Edits to a nanobody designed against a Qipengyuania endonuclease domain-containing protein

Target sequence, possibly a single domain of the Qipengyuania protein: MITGPRDTVKRARQLRSEMSVPERILWRHLRGRPRGLKFRRQHPAGAYIIDFYCARLRLAIEVDGWAHDSAETIKRDQAKSAFLRSQGIATTRIPAAAVMDDIEATITRLLDICDARASDLPEQ

Starting binder, a 116-residue nanobody (VHH): EVKLVESGGGLVQPGGSLRLSCAASGSTVSFIFMGWYRQTPGKQRDLVADISSRGRTYYGDSVKGRFTISRDNTKNTVYLQMNSLKPEDTAVYYCYGLSSSLIYYWGQGTQVTVSS

The site spanned a helical face of the target, including Arg109, Asp112, Ile113 and Ala116, and a neighboring strand running through Ala90, Thr92 and Pro95. The binder met it with its CDR loops and part of its framework. Residues are numbered sequentially along each chain, not by an antibody scheme. Edited residues belong to the binder, and the partners named for them belong to the target. All structures and changes in binding were computed, and none was checked by experiment.

Trial 1. The starting design, as the first lead, received Phe33Ile, Tyr58Gln, Leu98Ile and Tyr104Leu. Phe33 (CDR1) had lain against target Arg109, Asp112 and Ile113, Tyr58 (CDR2) against Ala98, and Leu98 (CDR3) against Ile113. Tyr104 (CDR3) had hydrogen-bonded to Thr92 and the backbone of Arg93. Predicted association was strongly disfavored relative to the current lead, and the edits were dropped. The variant could not be placed reliably on the target. Losing several aromatic rings and a hydrogen-bonding hydroxyl may have been too much, but no one edit could be blamed.

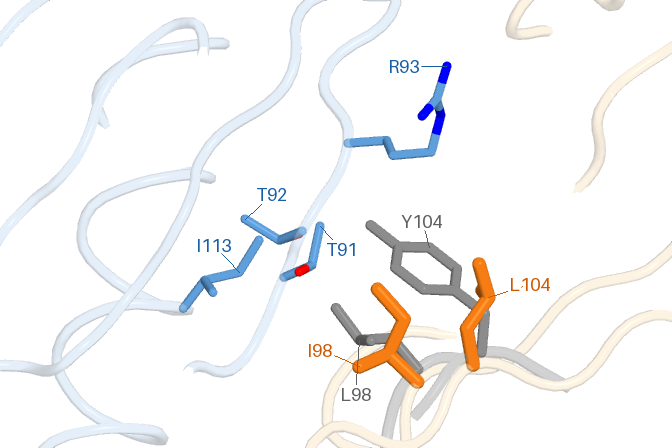
Tyr104Leu and Leu98Ile, laid onto the earlier design's pose near target Thr92, Arg93 and Ile113, with old side chains gray, new ones orange and target residues blue. The close-ups each come from a single predicted structure, whose polar contacts are dashed; only those that persist from model to model count as bonds in the text.

Trial 2. Leu102Tyr replaced a CDR3 leucine that had nestled among target Ala90, Ile113 and Arg117. With this edit introduced, binding was predicted to weaken greatly, and leucine was kept. No dependable pose emerged. The space between strand and helix probably suited a compact aliphatic side chain better than a long, rigid ring with a polar tip.

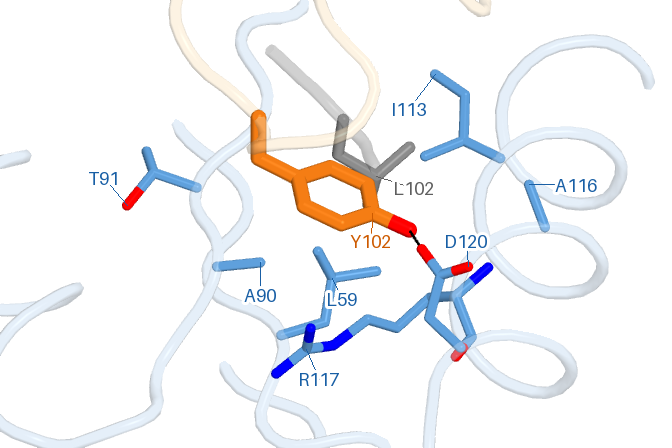
Leu102Tyr, with target Leu59, Ala90, Ile113 and Arg117.

Trial 3. Ser101Asn altered a CDR3 residue that had only grazed target Arg85 and Asp120. Where this edit was made, predicted affinity was roughly preserved, and the current lead stood. Asparagine brushed the same residues just as lightly, so exchanging one short, neutral polar group for another apparently added nothing.

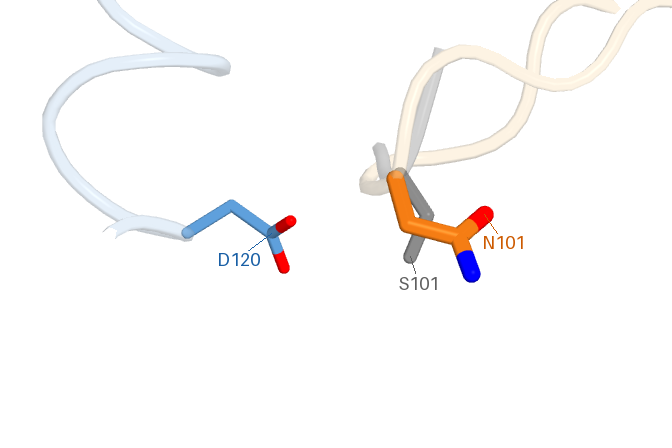
Ser101Asn, with target Asp120.

Trial 4. Ser101Arg was made at the same serine, on the fringe of target Arg85 and Asp120. In terms of predicted binding, the variant was improved, and it became the current lead. Arginine reached Asp120 and rested against it. Its length and positive charge probably suited this acidic residue, which serine and asparagine had scarcely reached.

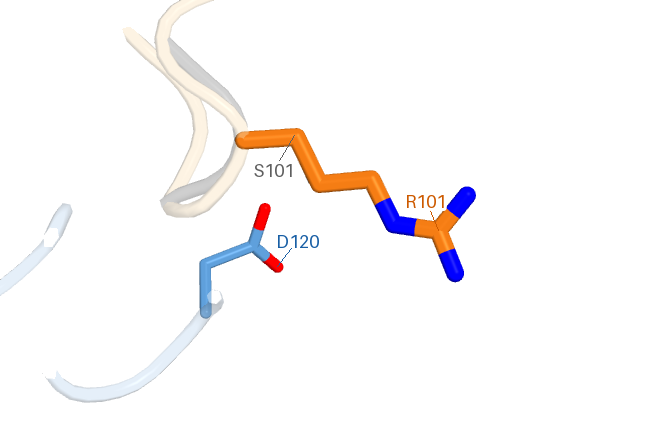
Ser101Arg, with target Asp120.

Trial 5. Tyr58Phe removed the hydroxyl from a CDR2 ring that, in the current lead, lay on target Ala98 and Ala105. The complex was predicted to form about as readily as before, and the edit was not adopted. Phenylalanine covered the same alanines, suggesting that the ring supplied the contact and the hydroxyl mattered little.

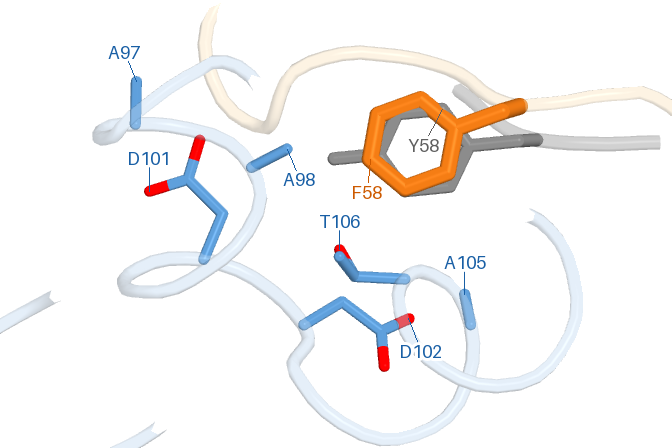
Tyr58Phe, with target Ala98, Asp101, Asp102 and Ala105.

Trial 6. Ile32Val, Arg56His, Tyr58Phe and Ser100Thr were combined. Ile32 (CDR1) had touched target Ile113 and Ala116, while Arg56 (CDR2) had touched Thr108 and formed a salt bridge with Asp112. Tyr58 had covered Ala98 and Ala105, and Ser100 (CDR3) had skimmed Ala116 and Asp120. According to the prediction, the edits made the binder better at holding the target, and all were carried forward.

Val32 met Asp112 and Ala116, His56 stayed on Thr108 and hydrogen-bonded to Asp112, Phe58 met Ala98 and Asp102, and Thr100 remained peripheral. Among unedited binder residues, Ser52 gained a hydrogen bond to Asp112 and Arg54 a salt bridge with Asp115, although Arg54 also neared the like-charged Arg35 and Leu102 left Ala90. The rearranged polar network around CDR2 may explain the gain, which could not be credited to any single edit.

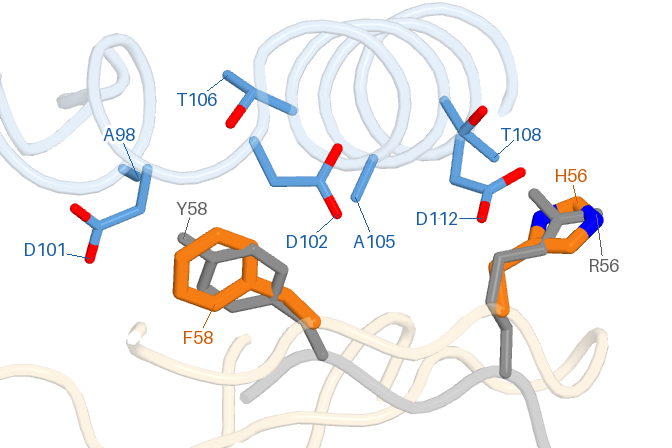
Tyr58Phe and Arg56His, with target Ala98, Asp102, Thr108 and Asp112.

Trial 7. His56Gly was paired with Arg101Tyr. His56 had touched target Thr108 and hydrogen-bonded to Asp112, and Arg101 by now formed a salt bridge with Asp120. For the binder carrying both, predicted association was heavily disfavored, and neither was retained. Its position on the target was uncertain. Glycine has no side chain to offer Asp112 and tyrosine no charge to offer Asp120, so either loss could have contributed.

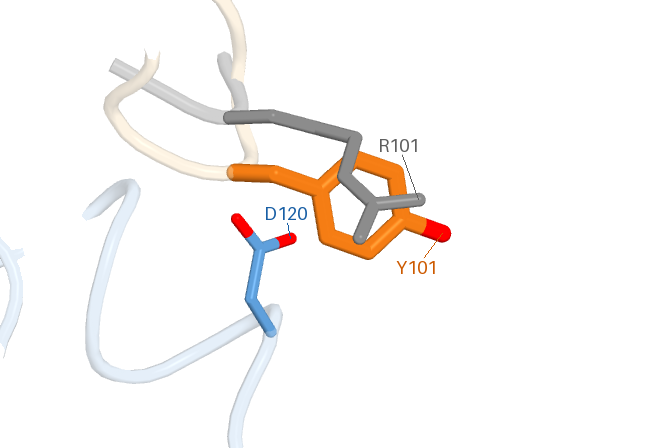
Arg101Tyr, with target Asp120.

Trial 8. The edits were Phe33Leu, Arg54Ile, Phe58His and Thr100Leu. Phe33 had contacted target Arg109, Asp112 and Ile113, and Arg54 (CDR2) had formed salt bridges with Asp112 and Asp115 while lying near Arg35. Phe58 had rested on Ala98 and Asp102, and Thr100 had grazed Ala116 and Asp120. With these introduced, binding was predicted to weaken, and the current lead was kept.

Leu33 held Arg109 and Ile113, Ile54 merely leaned on Asp112, His58 touched Ala98, Ala105 and Thr106, and Leu100 stayed marginal. Binder Leu102 regained Ala90, and Tyr104 reached Trp66. A nonpolar residue beside the aspartates, or a more polar ring over the alanines, may have outweighed these additions, but the effects were not separable.

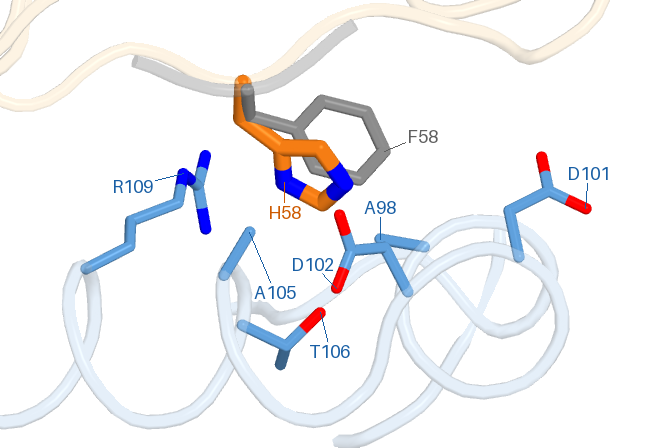
Phe58His, with target Ala98, Asp102, Ala105 and Thr106.

Trial 9. Val32Met, Leu98Phe, Thr100Pro and Arg101Ser were made together. Val32 had sat against target Asp112 and Ala116, Leu98 against Ile113, and Thr100 loosely by Ala116 and Asp120. Arg101 had paired with Asp120. Where these edits were made, predicted affinity fell steeply, and they were discarded. The modelled complex was too uncertain to read. Crowding near the helix, a proline constraining CDR3 and the loss of arginine's charge were all possible causes.

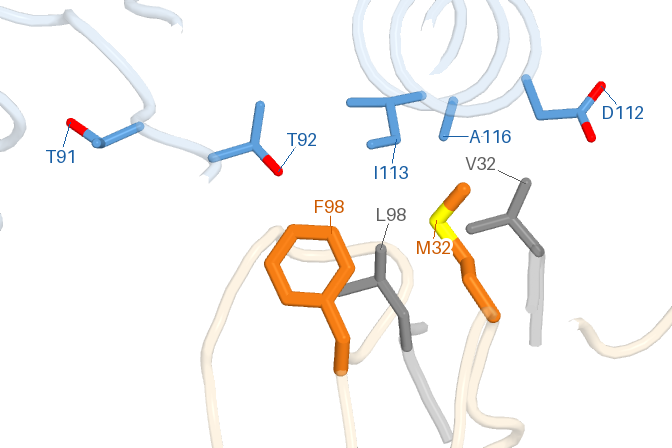
Val32Met and Leu98Phe, with target Thr92, Asp112, Ile113 and Ala116.

Trial 10. Leu102Gln put an amide in place of the leucine that lay against target Ile113 and Arg117. Predicted binding was impaired, and leucine was retained. Glutamine touched Ala90 instead of those residues, and binder Asp50 lost its close packing with Arg109. As glutamine is similar to leucine in size, the result suggested that this position needed nonpolar character as well as a suitable shape.

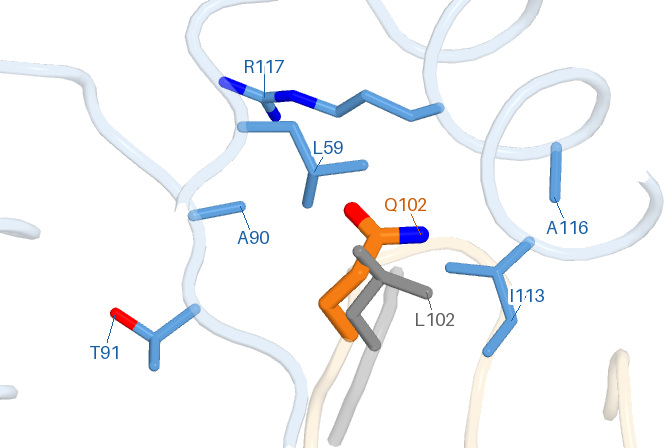
Leu102Gln, with target Ala90, Ile113 and Arg117.

Trial 11. Phe33Val was combined with Thr57Trp. Phe33 had spread across target Arg109, Asp112 and Ile113, whereas Thr57 (CDR2) had hardly reached Ala105. The complex was predicted to form more readily, and the variant became the current lead. Val33 touched only Ile113, and Trp57 made just glancing contact with Ala105 and Arg109. However, binder Val32 gained Ile113, and Phe58 gained target Asp101 and Ala105. The smaller residue at 33 may have let its neighbors settle closer, though a contribution from tryptophan could not be excluded.

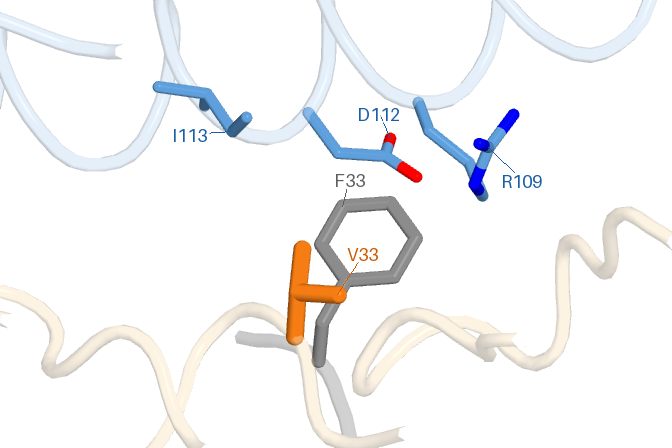
Phe33Val, with target Arg109, Asp112 and Ile113.

Trial 12. Val32Leu accompanied Tyr104Ala. Val32 had fitted against target Asp112, Ile113 and Ala116, and Tyr104 had lain on Thr92, hydrogen-bonding to it and to the Arg93 backbone. According to the prediction, the pair made the binder far worse at holding the target, and it was set aside. No trustworthy binding arrangement was found. Alanine could not reproduce tyrosine's bonds to the strand, a plausible cause, although leucine may also have crowded the helix.

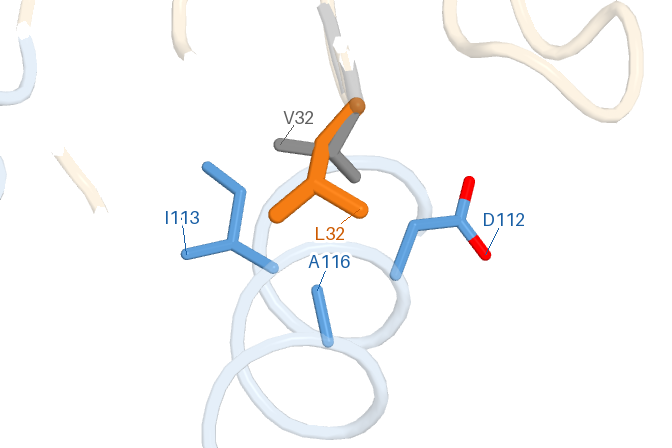
Val32Leu, laid onto the earlier design's pose, with target Asp112, Ile113 and Ala116.

Trial 13. Leu98Ile and Leu102Gly were both made in CDR3. Leu98 had touched target Ile113, and Leu102 had sat among Ala90, Ile113 and Arg117. Predicted association was strongly disfavored relative to the current lead, which was kept. Ile98 only skimmed Thr92 and Ile113, and Gly102 only skimmed Ala90 and Thr91, while binder Thr100 moved onto Ala116. Emptying the space filled by Leu102 would fit the earlier results at that position, but Leu98Ile may have shared the blame.

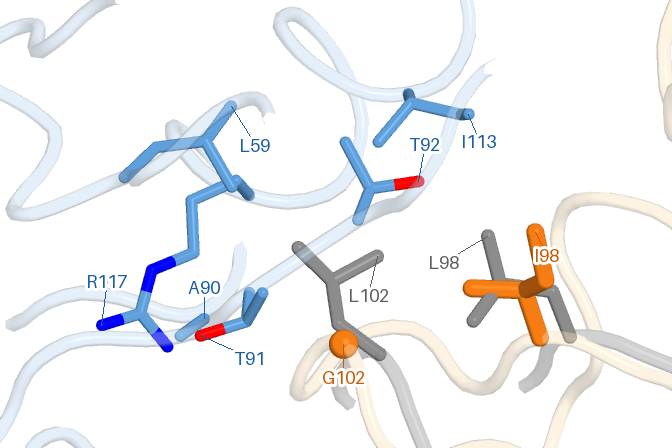
Leu102Gly and Leu98Ile, with target Ala90, Thr91, Thr92, Ile113 and Arg117.

Trial 14. Leu98Glu placed an acid where leucine had contacted target Ile113. With this edit introduced, binding was expected to stay about the same, and the current lead was unchanged. Glutamate gave up Ile113 but hydrogen-bonded to Thr92, and binder Gln44 came to touch His68. The new interactions may have offset the lost hydrophobic contact.

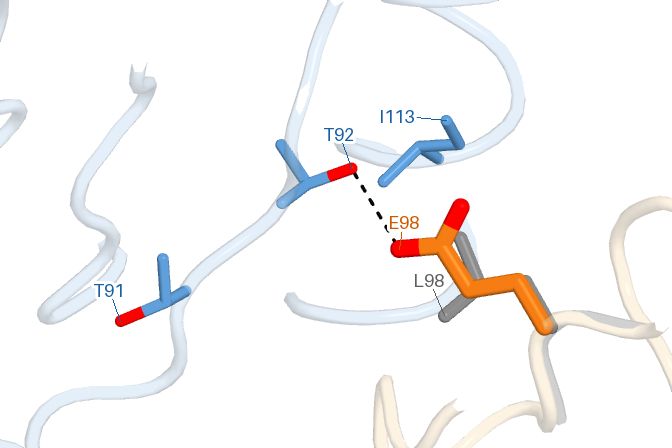
Leu98Glu, with target Thr91, Thr92 and Ile113.

Trial 15. Trp57Tyr was joined with Phe58Gln. Trp57 had brushed target Ala105 and Arg109, while Phe58 had covered Ala98, Asp101, Asp102, Ala105 and Arg109. Where these edits were made, predicted affinity slipped, and neither was kept. Tyr57 just grazed Ala105. Gln58 hydrogen-bonded to Thr106 and touched Arg109 but left the rest of the patch, and binder Asp61 lost its backbone hydrogen bond to Asp101. The new bond probably did not replace the broad contact of a ring, although Phe58Gln was not tested alone.

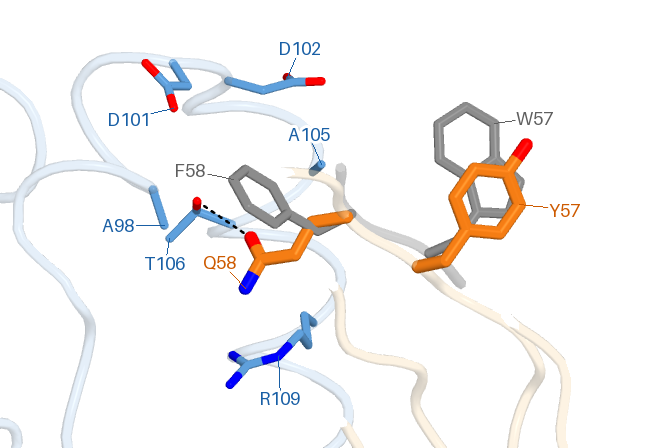
Phe58Gln and Trp57Tyr, with target Ala98, Asp101, Ala105, Thr106 and Arg109.

Trial 16. Val32Ala shortened the CDR1 residue that rested on target Asp112, Ile113 and Ala116. Predicted binding was essentially unchanged, and valine stayed. Alanine retained only a faint contact with Ala116, which binder Thr100 now lay against. That shift may have compensated, or valine's contacts may have contributed little.

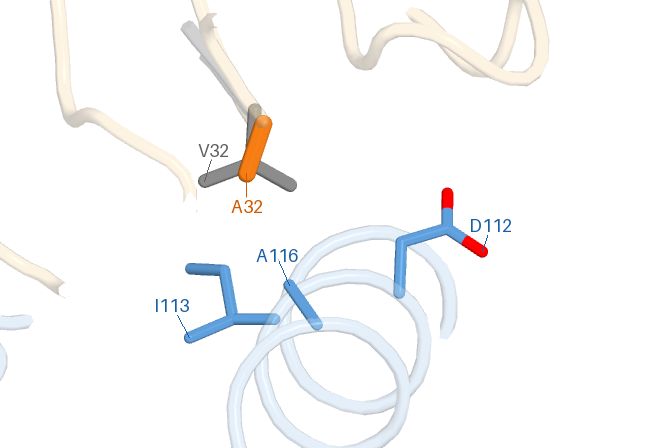
Val32Ala, with target Asp112, Ile113 and Ala116.

Trial 17. Arg54His replaced an arginine that touched target Asp112, formed a salt bridge with Asp115 and lay close to Arg35. The complex was predicted to form about as readily as that of the current lead, which was retained. Histidine kept only the Asp112 contact. Relief from repulsion by Arg35 plausibly balanced the lost salt bridge.

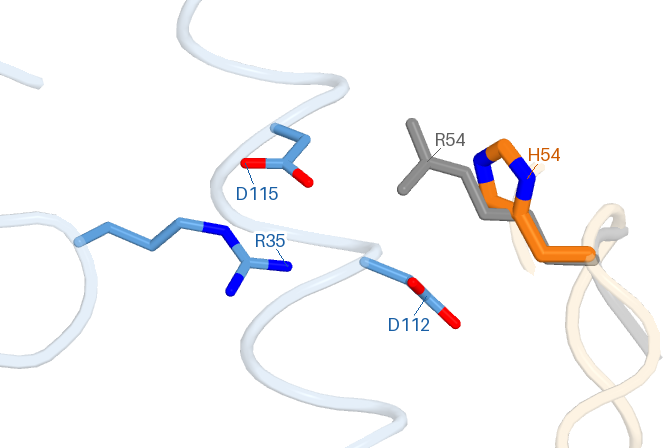
Arg54His, with target Arg35, Asp112 and Asp115.

The best design overall came from trial 11 and carried Ile32Val, Phe33Val, Arg56His, Thr57Trp, Tyr58Phe, Ser100Thr and Ser101Arg. It was predicted to bind far better than the starting design, and its interface was modelled with confidence.

Final binder: EVKLVESGGGLVQPGGSLRLSCAASGSTVSFVVMGWYRQTPGKQRDLVADISSRGHWFYGDSVKGRFTISRDNTKNTVYLQMNSLKPEDTAVYYCYGLSTRLIYYWGQGTQVTVSS

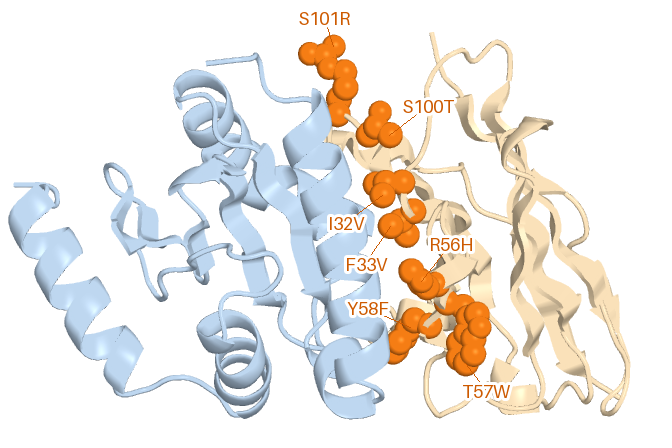
The whole final complex, with the target pale blue, the binder pale orange and side chains that differ from the start as orange spheres.

The predictions favored a binder that gripped both helix and strand and supplied partners for the target's aspartates. Single edits gave the clearest support to leucine at binder position 102, among target Ala90, Ile113 and Arg117, and to arginine at 101, long and positive enough to engage Asp120. Combined edits pointed, less firmly, to tyrosine at 104 for bonding to Thr92 and Arg93, a phenylalanine or tyrosine ring at 58 over Ala98 and Ala105, and compact nonpolar residues at 32 and 33 beside Ile113. Target Asp112 accepted hydrogen bonds from binder Ser52 and His56. Binder Asp50, paired with Arg109, and Leu47, on Pro95, also belonged to the interface but were never varied.

There was room for histidine at binder position 54, glutamate at 98 and alanine at 32. The predictions argued most directly against a bulky aromatic or a polar amide at 102. Glycine at 56 or 102, glutamine or histidine at 58, leucine or methionine at 32, and removal of Tyr104 or Arg101 also warranted caution, though each appeared only alongside other edits.